Student: What surface does this antibody Fv cover on nucleoid-associated protein KVU_0418?

Target: MFKGMGGLGDMAKMMKTAQDMQEKMQRLQEDLENTVVEGQSGAGLVRVSVTAKGEIRALSIDPSILVASEKEVVEDLILAAIRDGQSRAAERSAQETRRMADGLGLPPDFKLPF

Starting Fv: VH: QVQLQQPGSELVRPGASVKLSCKASGYNLIFQREHWVKQRPGQGLEWIGNIYPRRGKINYNEKFKRKATLTVDTSSNTAYMELSSLTSEDSAVYFCTVFAFLYWGQGTSVTVSS VL: DVVMTQTPLSLPVSLGDQASISCRSSQSLLDSDGNNYLHWYLQKPGQSPKLLIYKASNRKSGVPDRFSGSGSGTDFTLKISRVEAEDLGVYFCSQNLSTSITFGGGTKLEIK

Tutor: An acidic helix and its neighbouring loops, with exposed hydrophobic side chains among them. All structures and binding outcomes here are computed, not measured. Numbering runs sequentially along each chain.

Student: What should I anticipate from heavy-chain Gln32Trp + Arg55Lys?

Tutor: A large predicted decline. Gln32 only grazes target Val73 and Leu77, while Arg55 forms salt bridges with target Glu72, Glu75 and Asp76. The mutant has no reliable bound structure, so the cause stays open.

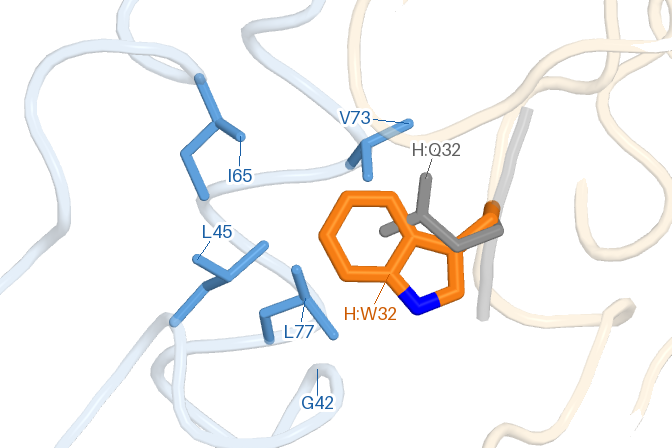
Heavy-chain Gln32Trp near target Val73 and Leu77, with the old side chain gray, the new orange and target residues blue. Here and below, any dashes link polar atoms that lie close in one sampled model; the text follows the consensus of the predictions, so the two can differ.

Student: Would heavy-chain Arg33Trp + light-chain Tyr54His bind differently from the incumbent, our best design so far?

Tutor: Yes, far more weakly in the prediction, with no dependable placement. Arg33 pairs with target Glu70 and Glu72, and Tyr54 rests on target Pro63 and Ser64. Losing a positive charge beside those acids may contribute.

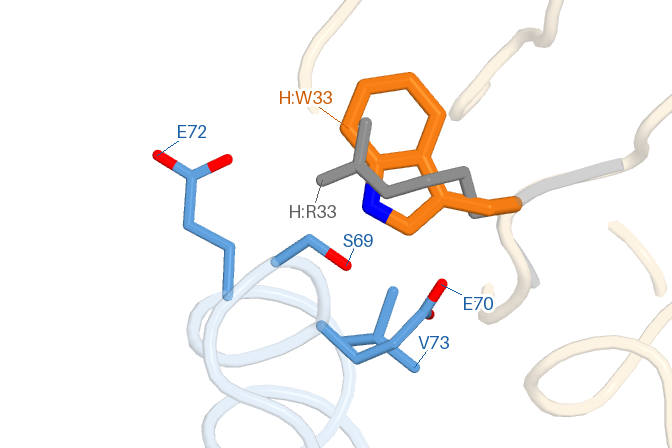
Heavy-chain Arg33Trp with target Glu70 and Glu72.

Student: Should heavy-chain Phe31Asp + Gly56Asp + light-chain Asn96Asp enter affinity maturation?

Tutor: Optional; predicted binding is about unchanged. Asp96 keeps target Val67 and adds a hydrogen bond to target Ser69. Position 31 remains marginal, and 56 makes no lasting contact.

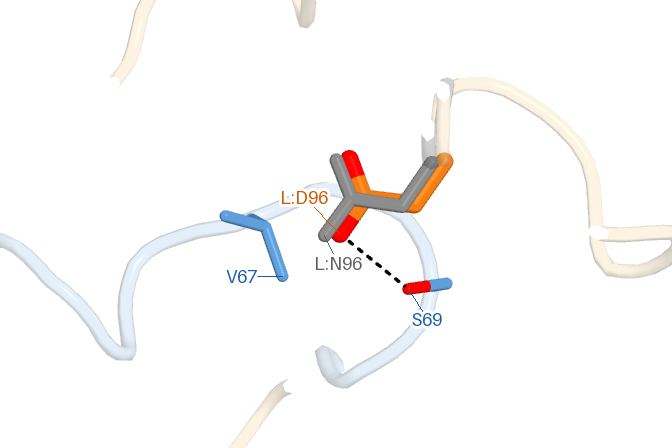
Light-chain Asn96Asp with target Val67 and Ser69.

Student: Can I order heavy-chain Gln32Tyr + Arg54His + Arg55Tyr without losing binding?

Tutor: No, expect a steep drop. Both arginines lie against the target's acidic helix, Arg54 on Asp76. Removing their charges plausibly hurts, though no trustworthy complex emerges to show it.

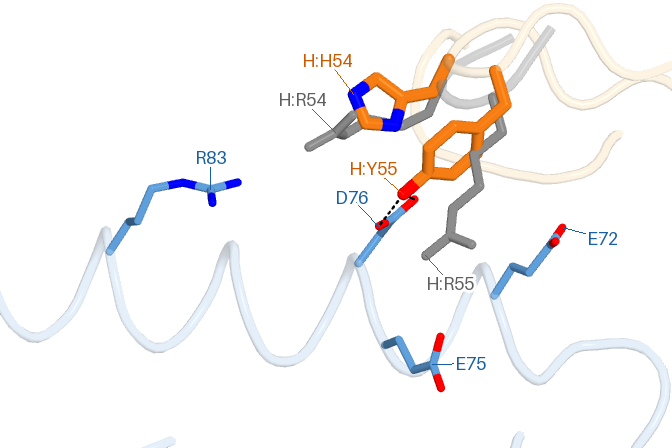
Heavy-chain Arg54His + Arg55Tyr with target Glu72, Glu75, Asp76 and Arg83.

Student: Is heavy-chain Gln32Ser + light-chain Ser98Gln a better binder than the incumbent?

Tutor: Yes, it is predicted to be better, and becomes the incumbent. Ser32 brushes target Val73 but no longer Leu77, and position 98 has no stable contact either way. Heavy-chain Leu102 gains target Leu45, while heavy-chain His35 loses its hydrogen bond to target Glu70 and heavy-chain Phe99 leaves target Ile65. These contacts don't clearly explain the gain.

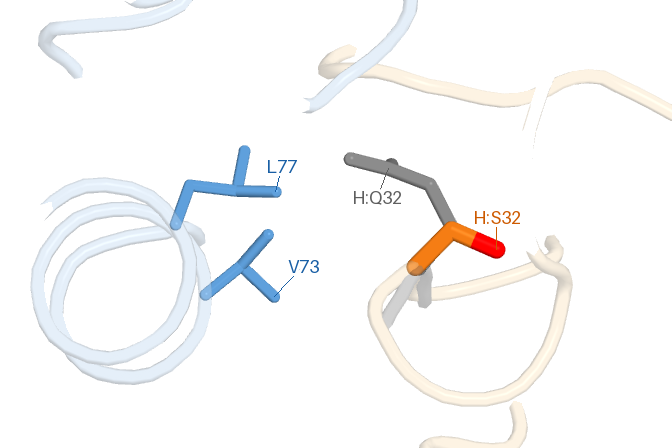
Heavy-chain Gln32Ser with target Val73 and Leu77.

Student: What would you expect from heavy-chain Phe31Tyr + Ser32Tyr + light-chain Tyr54Phe?

Tutor: Much weaker predicted binding, without a convincing bound arrangement. Positions 31 and 32 only skim the target beforehand. Each design with an aromatic at 32 fares badly, suggesting limited room, though other mutations always accompany it.

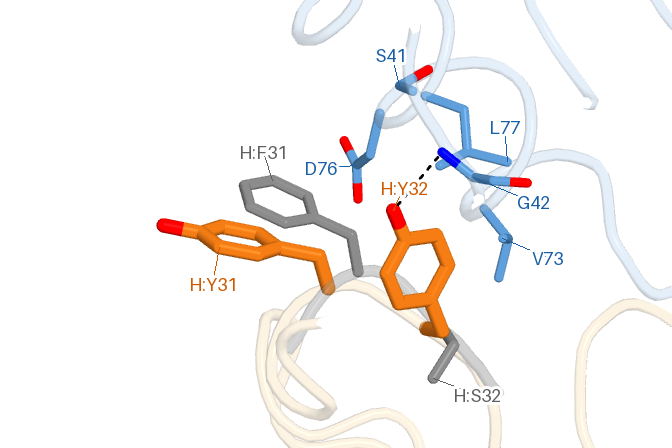
Heavy-chain Phe31Tyr + Ser32Tyr with target Val73, Asp76 and Leu77.

Student: Would heavy-chain Tyr52Trp + Arg55Tyr change binding?

Tutor: Yes, computed binding falls sharply, and the placement is uncertain. Tyr52 lies on target Glu72 and Val73 and hydrogen-bonds to Asp76. Losing its hydroxyl along with Arg55's charge probably suits these acids poorly.

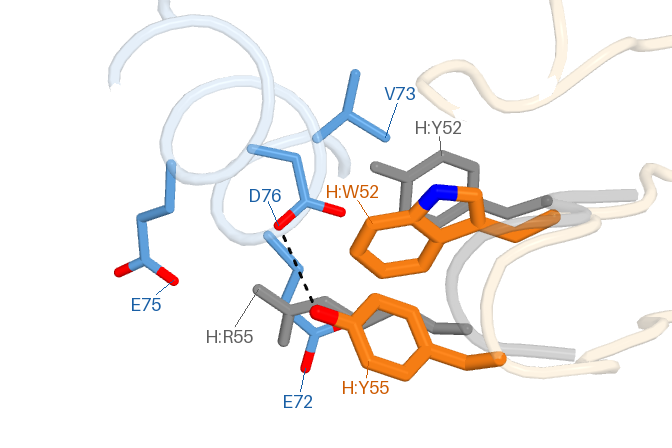
Heavy-chain Tyr52Trp + Arg55Tyr with target Glu72, Val73, Glu75 and Asp76.

Student: Does heavy-chain His35Tyr + Phe99Val + light-chain Lys55Met belong in maturation?

Tutor: No; it severely undermines modelled binding. Tyr35 gains a hydrogen bond to target Glu70, but the smaller Val99 loses target Gly42. Met55 touches target Val67 yet cannot replace lysine's hydrogen bond to the target's Leu66 backbone.

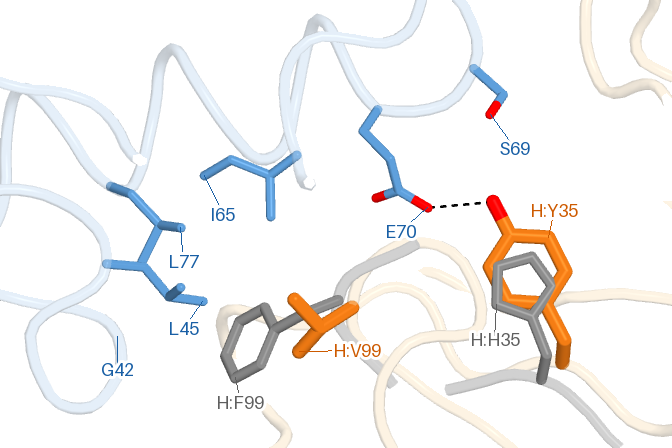
Heavy-chain His35Tyr + Phe99Val with target Gly42, Leu45 and Glu70.

Student: Is heavy-chain Phe31Tyr + Phe99Leu safe to order?

Tutor: No, binding is predicted to drop. Tyr31 settles onto target Asp76, Leu77 and Ala80, while Leu99 keeps target Leu45 but loses Gly42. Valine loses that contact too, so the ring's reach may matter.

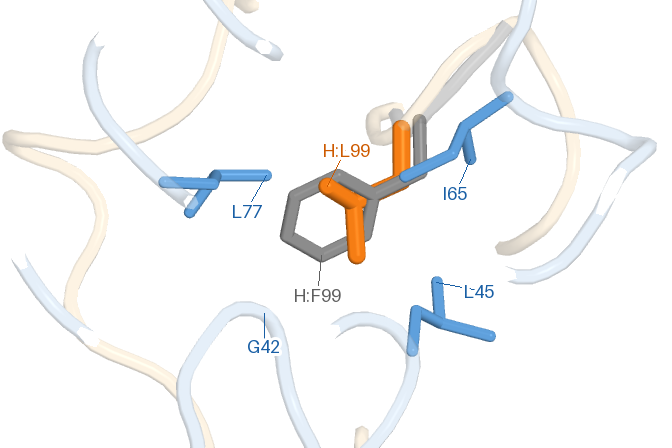
Heavy-chain Phe99Leu with target Gly42 and Leu45.

Student: Does heavy-chain Leu102Phe + Tyr103Phe beat the incumbent?

Tutor: No, it is a poorer binder by prediction. Phe102 keeps target Leu45 and adds Ser64, while position 103 goes from grazing target Leu45 to lying against it and Ala43. The added contacts leave the decline unexplained.

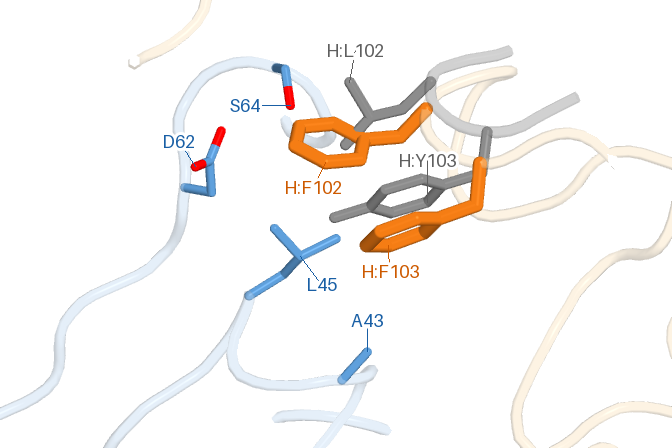
Heavy-chain Leu102Phe + Tyr103Phe with target Ala43, Leu45 and Ser64.

Student: What outcome do you anticipate for heavy-chain Leu29Phe + Arg33Lys?

Tutor: A predicted improvement, and both carry forward. Lys33 keeps arginine's contacts with target Ser69, Glu72 and Val73 but releases Glu70, which again hydrogen-bonds to heavy-chain His35. Heavy-chain Phe31 and Phe99 gain packing on target Leu77 and Val73, respectively. The slimmer cation may let its neighbours settle, although Phe29, still off the interface, could act indirectly.

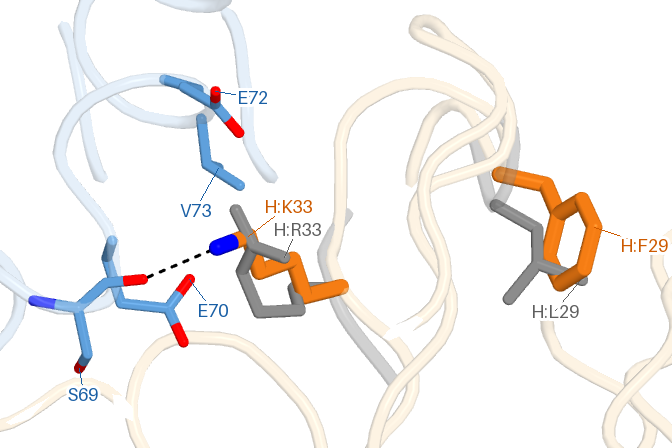
Heavy-chain Leu29Phe + Arg33Lys with target Ser69, Glu70, Glu72 and Val73.

Student: Would heavy-chain Phe31Met + Tyr52Ala + light-chain Tyr54Ser bind any differently?

Tutor: Yes, more weakly as modelled. Met31 loses target Leu77, Ser54 loses target Pro63, and Ala52 gives up tyrosine's packing and its hydrogen bond to target Asp76. The smaller side chains apparently cannot cover what the rings do.

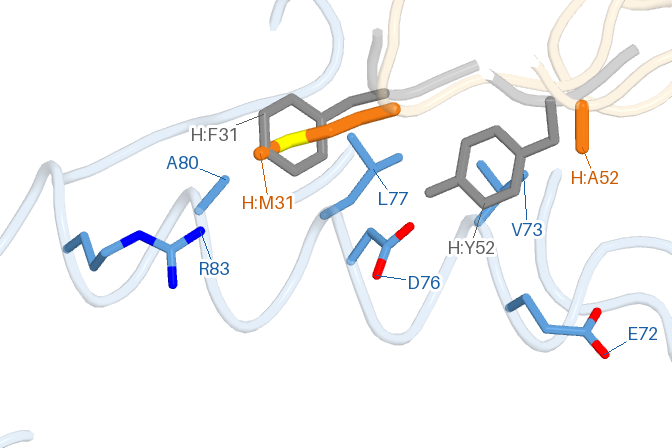
Heavy-chain Phe31Met + Tyr52Ala with target Glu72, Val73, Asp76 and Leu77.

Student: Should maturation include heavy-chain Leu102Phe + Tyr103Ile + light-chain Tyr37Leu?

Tutor: No; predicted binding suffers greatly. In the incumbent, Leu102 and, faintly, Tyr103 meet target Leu45, while Tyr37 covers target Val67. Without a credible mutant complex, their contributions cannot be separated.

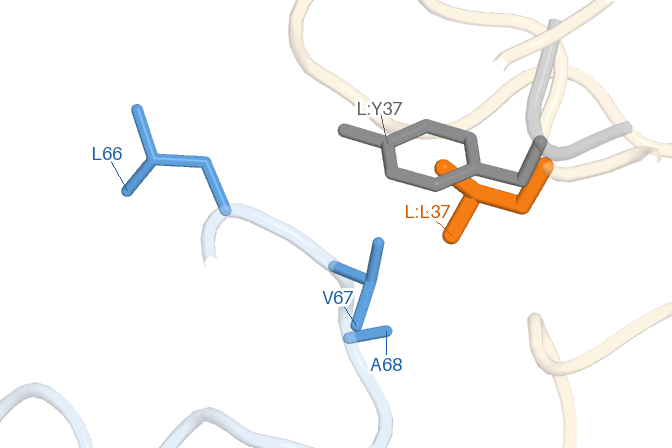
Light-chain Tyr37Leu with target Leu66, Val67 and Ala68.

Student: Can I order heavy-chain Phe31Tyr + Lys33Arg + Ala100Pro without worry?

Tutor: No, a large loss is expected. Arg33 regains target Glu70, but Tyr31 loses target Leu77 and Pro100 loses target Ile65. Proline restricts the backbone and might distort this loop, though its effect isn't isolated.

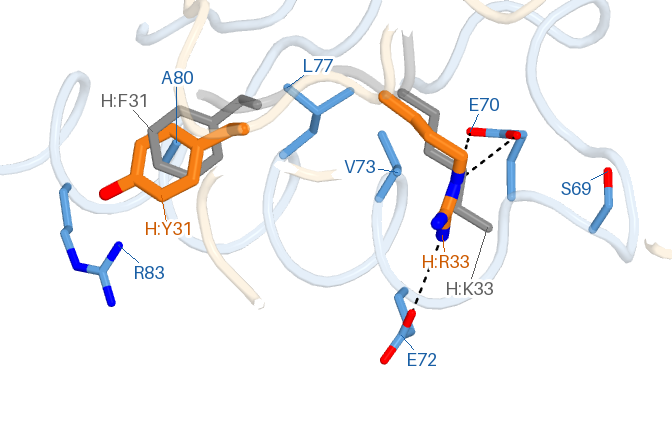
Heavy-chain Phe31Tyr + Lys33Arg with target Glu70, Glu72, Leu77 and Ala80.

Student: Is heavy-chain Phe31Tyr + light-chain His39Met + Asn96Asp better than the incumbent?

Tutor: Yes, it is the better predicted binder, and takes over. Tyr31 preserves phenylalanine's contacts, and light-chain position 39 still only brushes target Val67. Light-chain Asp96 adds hydrogen bonds to the target's Ala68 backbone and to Ser69, which light-chain Ile101 now touches. A carboxylate suits that loop's donors, but Asp96 also appears in a neutral design and Tyr31 in poorer ones, so context probably matters.

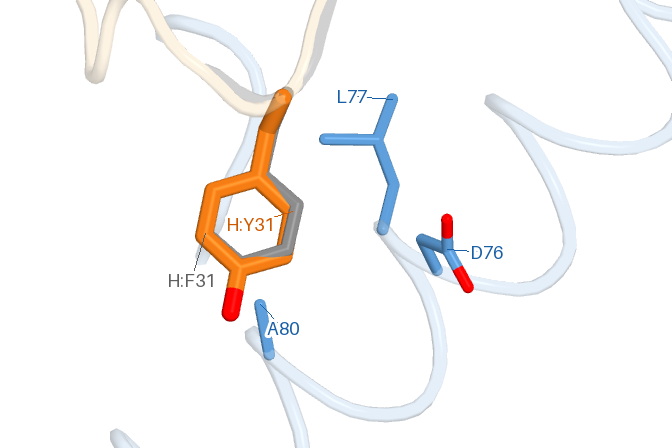
Heavy-chain Phe31Tyr with target Asp76, Leu77 and Ala80.

Student: What should I expect from heavy-chain Tyr52Glu + light-chain Tyr37His?

Tutor: A large computed decline. His37 retains target Val67, but Glu52 loses tyrosine's contacts and puts a negative charge beside target Glu72, whose salt bridge to heavy-chain Lys33 disappears. Repulsion is a likely contributor.

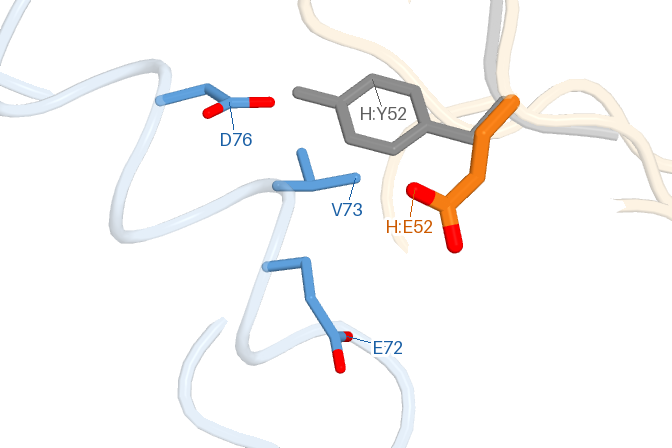
Heavy-chain Tyr52Glu with target Glu72, Val73 and Asp76.

Student: Which design is best overall?

Tutor: The one carrying heavy-chain Leu29Phe + Phe31Tyr + Gln32Ser + Arg33Lys and light-chain His39Met + Asn96Asp + Ser98Gln. It is predicted to bind far better than the start, with a confidently modelled interface.

Final Fv: VH: QVQLQQPGSELVRPGASVKLSCKASGYNFIYSKEHWVKQRPGQGLEWIGNIYPRRGKINYNEKFKRKATLTVDTSSNTAYMELSSLTSEDSAVYFCTVFAFLYWGQGTSVTVSS VL: DVVMTQTPLSLPVSLGDQASISCRSSQSLLDSDGNNYLMWYLQKPGQSPKLLIYKASNRKSGVPDRFSGSGSGTDFTLKISRVEAEDLGVYFCSQDLQTSITFGGGTKLEIK

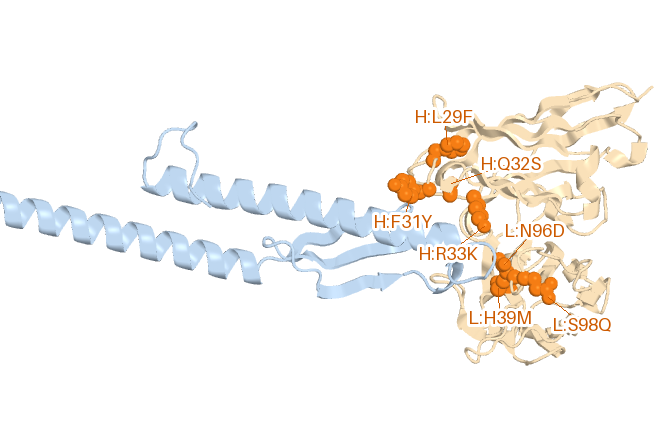
The final complex, with the target pale blue, the binder pale orange and side chains differing from the start as orange spheres.

Student: So what does this target want from a binder?

Tutor: The predictions favor positive charge facing target Glu72, Glu75 and Asp76, supplied by heavy-chain Lys33, Arg54, Arg55 and Lys57. They favor aromatics at heavy-chain 31 and 52 along that helix, with heavy-chain Phe99 and Leu102 over target Leu45, and the small heavy-chain Ala100 against target Ile65 and Glu70.

Along target Pro63 to Ser69, they favor packing from light-chain Tyr37 and Tyr54, and hydrogen bonds from light-chain Lys55 and Asp96.

On the heavy chain, they argue against bulk at 32, uncharged residues at 33 or 55, an acid at 52, smaller side chains at 99, phenylalanine at 102 and proline at 100. Every design combines mutations, so each single-position preference remains an inference.